Side-chain changes in a minibinder against a DUF1697 protein

The starting design was a helical minibinder of 64 residues, which sat with its second and third helices against a DUF1697 domain-containing protein from Actinomycetota. All structures here were computed, and every statement about binding rests on a prediction for the interface, not on a measurement.

Target sequence: MNRYAAWLRGIMPSNPNMRNEKLRAVFEGLGFEGVGSVLASGNIVFGSAETDTAAMESRIQEALRSELGIGGGTIIRSRGELQALVDSDPFPGLTHGRGTYLTTTFIKSRPDTLPPEVPASLDAAVRIVGYDRTAAALLAVIDNSVAGTPNHMAWMETVYGKEITTRTWLTVQKVLAKL

Starting binder: SMLEELLKELKKEAKKYGIPFHVALFFFFDTNDYLLKAYDKDPEEGKRLTREFVKDFYDEFVKN

Backbone model:
């Protein structure tokens, strides 16, 4: 039995059809085991003997669309992939907090190469610190003391479309603890 | 454009919660398809949902 996290794009917890109870019920109806949720932004943990994560992503995304009207994407990462990411200590010497946000952007297509370079104007507020190939995750630091700049995520969407999902580093660690 | 109007609403609402605009913007792109579709049908609903996005963000990532 393998353990997985599903990172759901476009979840707003104030929408009744996007509450964790509804999301978990969809996963349970698909036959996944040990279904749970972490926080309210669409972070679902579950078990399956299946290993084809792309097939599971497609089934989950279609079920969410048909049952709840949720059109956002689904990205799955295994416990092993997330454990390796956390063990790599991608933010050495940094602490997530009000002054500094540590972020993880999962890329569904799992590219081998790093994303395009962040433009200089984004370097004032957003710094890409790494790319983890095992989890296909971009690691970035947001400096909350700097005035707003053009969003690095818009560049990511130019390259990857809507096939990305971003979480805080704290959320990633909380999800791993439930796997 | 619709995006520019929603970004103006995002910036205004984020300020009320003490969230720097670039932080709110960084996470906004996970949900912008949904918000843009709502705005296209009804600009006031799109703006309302953008304000709820900021509240949801604050509740999950600032308070927790």

Helix 2 made most of the contacts. Its Phe26 and Phe27 lay on the target's strands around Thr103 and Thr166, while Asp30 paired with target Arg9 and Arg167, and Asp33 with target Lys162. Farther along, it met the target loop bearing Gly10 and Met12. Helix 3 touched that loop too, and set Glu60 against a second target loop, from Leu39 to Ser41. Each trial modified the best design so far, the template.

Trial 1, E60K, was predicted to weaken binding greatly. The glutamate had packed against the target's Leu39 loop, hydrogen bonding to the backbone of Ala40 and Ser41 and to the Ser41 side chain. Lysine cannot accept such bonds and may have been too long or too positive for the site, but the variant could not be placed reliably enough to tell.

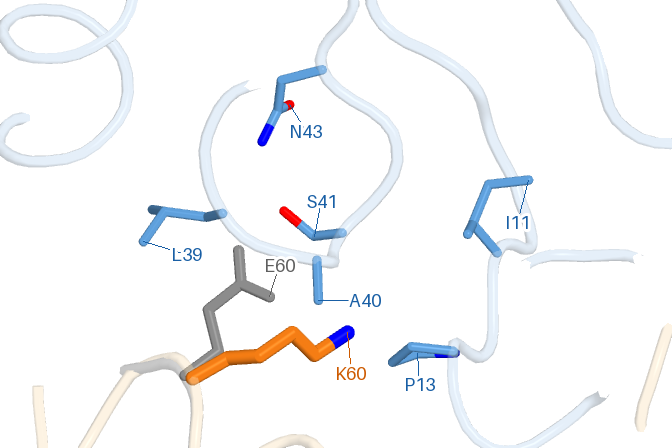
E60K beside target Leu39, Ala40 and Ser41, with the old side chain in gray, the new one in orange and target residues in blue. These views use one predicted model apiece and draw its polar contacts as dashes; only those that persist from model to model count as bonds in the text.

Trial 2 combined F26M, F57D and E60R, and the modelled interaction became far weaker. Binder Phe26 had lain among target residues including Ile142, His152 and Met153, Phe57 had grazed target Tyr101, and Glu60 had held the Ser41 loop. With no trustworthy model of the new complex, the blame could not be divided, though arginine repeated the positive charge of trial 1.

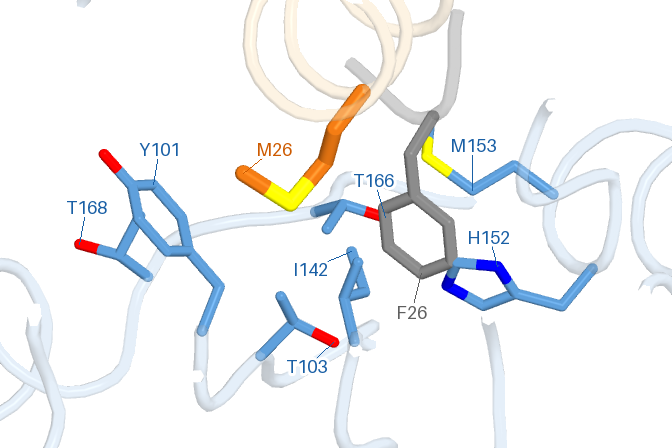
F26M among target Thr103, Ile142, His152, Met153 and Thr166.

In trial 3, E60Y also caused a large drop in predicted binding. Again the binder's position was uncertain. Tyrosine is neutral, so positive charge could not explain every loss here; a bulky side chain may simply have fitted poorly against target Ala40 and Ser41.

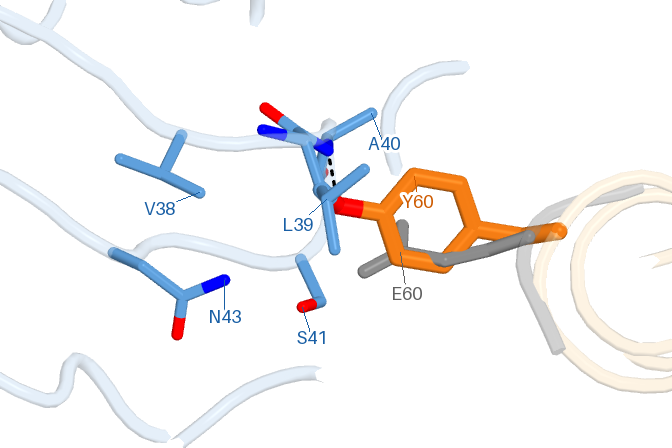
E60Y next to target Leu39, Ala40, Ser41 and Asn43.

D33N, in trial 4, weakened the modelled interaction, leaving the starting design as the template. The aspartate had formed a salt bridge with target Lys162, whereas asparagine found no lasting partner, and binder Phe27 also lost contact with target Thr166 and Arg167. Since the two side chains are close in size, the charge was probably what mattered.

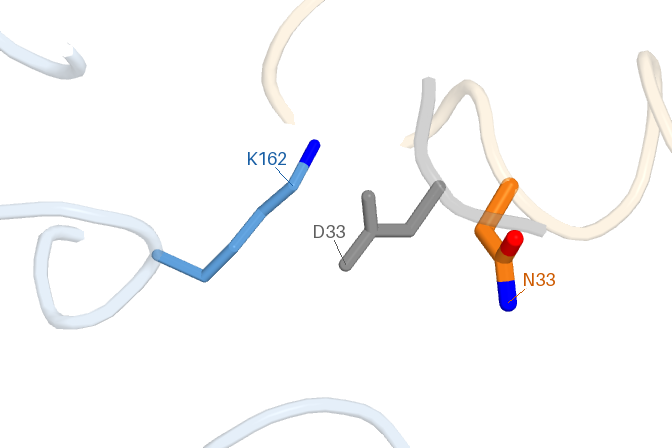
D33N with target Lys162.

Trial 5 introduced L25V, which was predicted to strengthen binding. Leucine at this helix 2 position had made no consistent contact, but valine rested against target Pro150. The shorter, branched side chain seems to have presented its nonpolar surface better to the proline ring. This variant became the template.

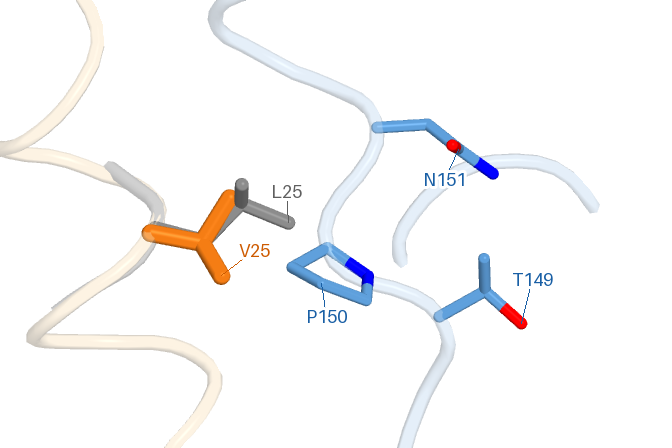
L25V near target Thr149, Pro150 and Asn151.

With T31V in trial 6, the modelled interaction grew stronger, and the mutation was kept. Threonine had touched only target Gly10, while valine reached Met12 as well. Exchanging a hydroxyl for a methyl preserves the shape and probably suited the greasy methionine. The gain came despite two lost hydrogen bonds, from binder Asn32 to target Lys162 and from binder Asp56 to target Ser14.

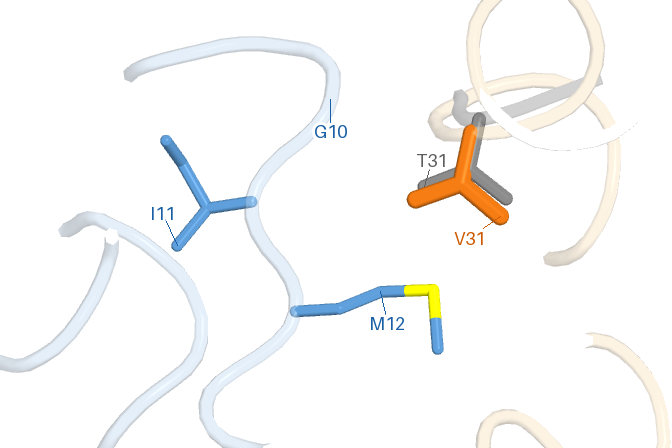
T31V against target Gly10, Ile11 and Met12.

Trial 7, F26T, strengthened predicted binding and was carried forward. Threonine gave up the ring's contacts with target Thr103, Val126 and Thr166, but stayed against Ile142 and Met153 and formed a hydrogen bond to His152. Elsewhere, binder His22 gained contact with target Pro150, and binder Asp56 bonded to target Ser14 again as Glu52 stopped packing there. A small polar residue may have both satisfied the histidine and let the binder settle more comfortably.

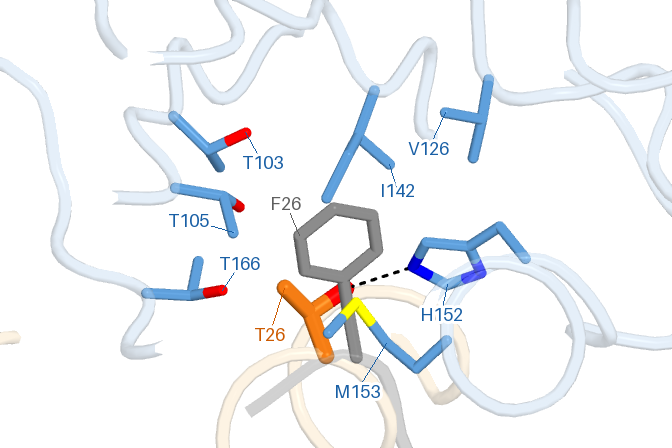
F26T surrounded by target Thr103, Val126, Ile142, His152, Met153 and Thr166.

Trial 8 brought F29Y, N32K and F61H together, and the modelled interaction got stronger. Tyr29 kept the ring's packing against target Met153, Ala154 and Glu157, though its backbone no longer bonded to Arg9. At binder position 32, a hydrogen bond to Arg9 gave way to a salt bridge with Glu157, which also put the lysine near the like charge of target Lys162. On helix 3, Phe61 had rested on target Leu39 and Thr168, whereas histidine only skimmed the surface. Binder Thr26 picked up target Thr166, and binder Leu35 left target Met12. The salt bridge was a plausible source of the gain, but no variant isolated it. All three mutations entered the template.

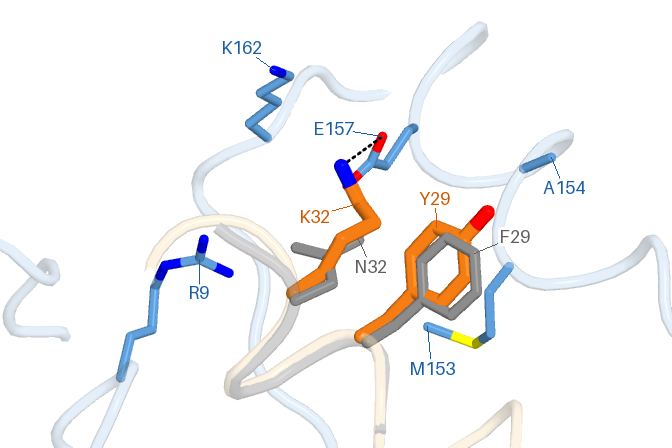
F29Y and N32K with target Arg9, Met153, Ala154, Glu157 and Lys162.

In trial 9, H22W, D56R and E60G were together predicted to weaken binding. Tryptophan kept the histidine's bond to the backbone of target Val146 and spread toward Pro150 and His152, but lost the hydrogen bond to Asp123. Binder Arg56 remained on target Pro13 and bonded to its backbone instead of to Ser14. Gly60 retained just a backbone hydrogen bond to target Ser41. Any of these losses could have contributed.

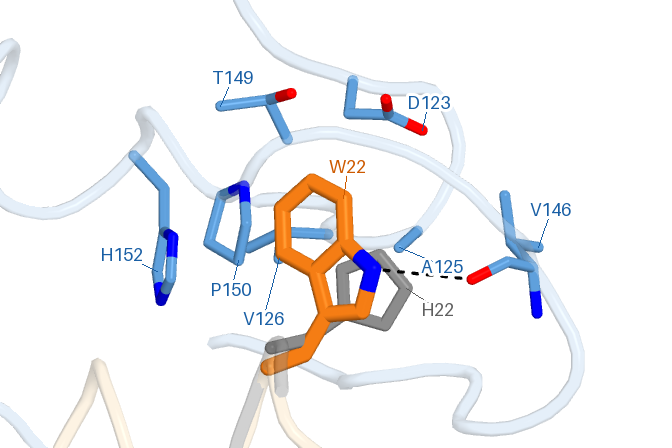
H22W amid target Asp123, Ala125, Val146, Pro150 and His152.

E60V alone, in trial 10, left predicted binding about the same and was not adopted. Valine still touched target Leu39 but made none of the glutamate's hydrogen bonds to Ala40 and Ser41. In this template, then, those bonds appeared dispensable. A compact side chain may fit where lysine and tyrosine did not, although those were tested on the starting design, which could have been less forgiving.

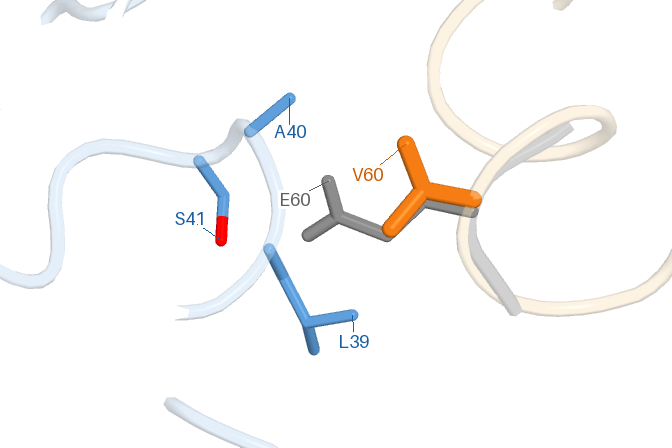
E60V beside target Leu39, Ala40 and Ser41.

Trial 11 made D30Y, and the modelled interaction weakened. The main-chain hydrogen bond with target Gly10 survived, but the salt bridge to Arg167 and the hydrogen bond to Thr165 were replaced by packing against Thr166. Several contacts shifted elsewhere, in both directions. A neutral ring was apparently a poor substitute for a small acid in this basic, polar spot.

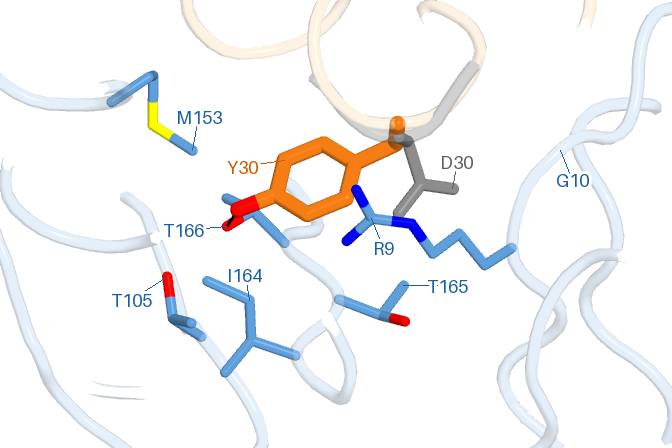
D30Y near target Arg9, Gly10, Thr165 and Thr166.

V23F, F27Q and Y29I, combined in trial 12, sharply weakened predicted binding. Phe23 added target Thr103 and Thr168 to the valine's contacts with Tyr101 and Ile142. However, binder Phe27 had covered target Tyr101, Thr103 and the strand from Thr166 to Thr168, and glutamine offered only a hydrogen bond to the Thr166 backbone. Ile29 kept target Glu157 but lost Met153 and Ala154, while binder Thr26 lost its hold on Ile142 and His152. Removing two well-seated rings was a likely cause, though crowding by the new one could not be excluded.

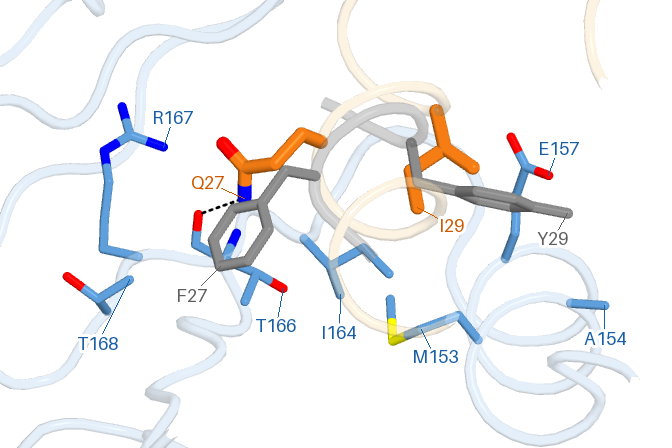
Y29I and F27Q with target Met153, Ala154, Glu157, Thr166, Arg167 and Thr168.

Trial 13, Y34F, made little difference to the modelled interaction, so the template kept its tyrosine. Phenylalanine preserved the packing against target Met12 and Met18 without the hydrogen bond to Asn15, suggesting that the ring did most of the work.

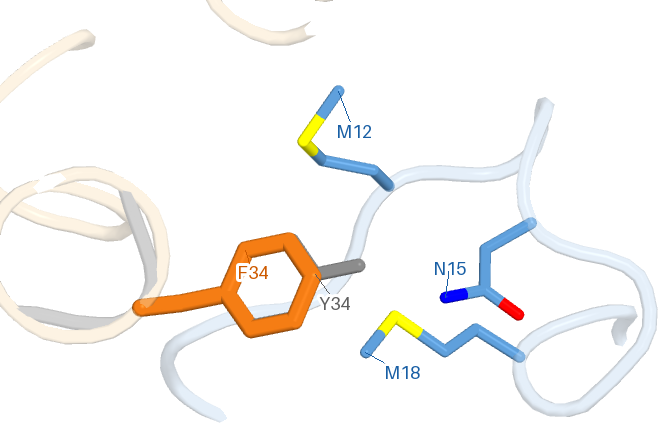
Y34F alongside target Met12, Asn15 and Met18.

After F21Y in trial 14, predicted binding was essentially unchanged, and the template stood. Either ring lay against target Pro150, and the added hydroxyl found no partner on the target.

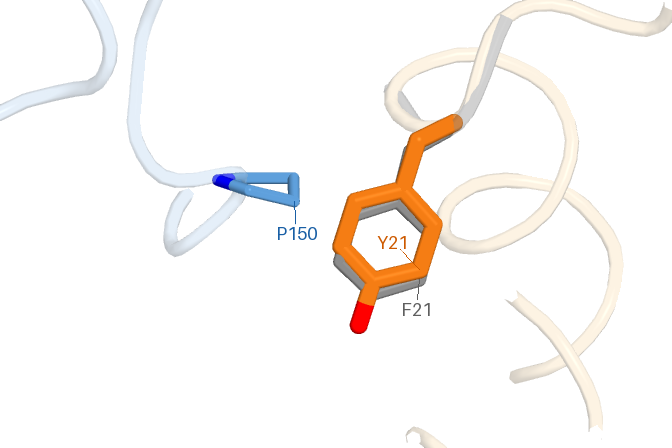
F21Y next to target Pro150.

In trial 15, D56V held the modelled interaction roughly level and was not retained. Valine stayed on target Pro13 but could not bond to Ser14, and binder Glu60 lost its bond to the backbone of target Ser41. These polar contacts may have been worth little, as is common where water competes for them.

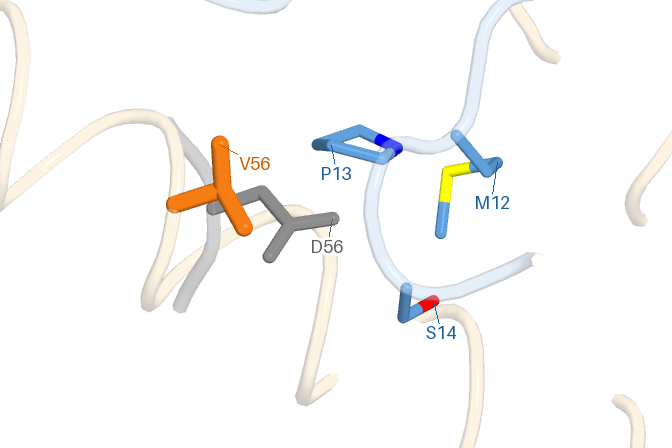
D56V near target Met12, Pro13 and Ser14.

The best design overall was the one from trial 8, carrying L25V, F26T, F29Y, T31V, N32K and F61H. Its interface was modelled with confidence, and it was predicted to bind far more strongly than the start.

Final binder: SMLEELLKELKKEAKKYGIPFHVAVTFFYDVKDYLLKAYDKDPEEGKRLTREFVKDFYDEHVKN

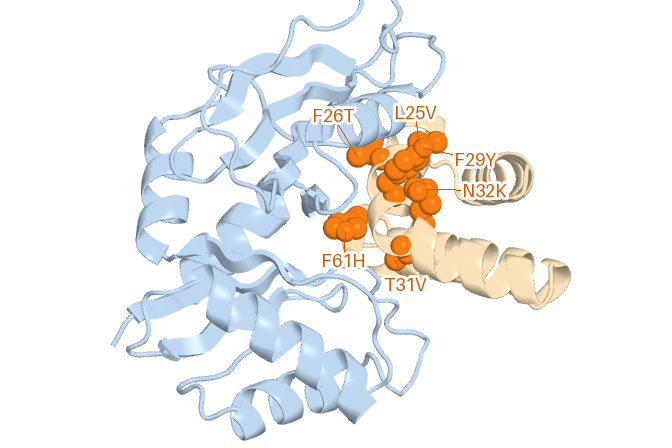
The final complex, with the target in pale blue, the binder in pale orange and side chains that differ from the start as orange spheres.

Against this target, the predictions favored an interface carried by helix 2. They favored aspartates at binder positions 30 and 33, facing target Arg167, Arg9 and Lys162; valines at 25 and 31, against target Pro150 and Met12; and threonine over phenylalanine at 26, beside target His152. Aromatic rings at 27 and 29, histidine at 22 and a lysine at 32 near target Glu157 also looked useful, though that evidence came from combined mutations. Either phenylalanine or tyrosine served at 21 and 34, and valine could stand in for the acid at 56 or 60. The changes to avoid were removing the charge at 30 or 33, stripping the rings from 27 and 29 while enlarging 23, and placing a bulky or long, positive side chain at 60.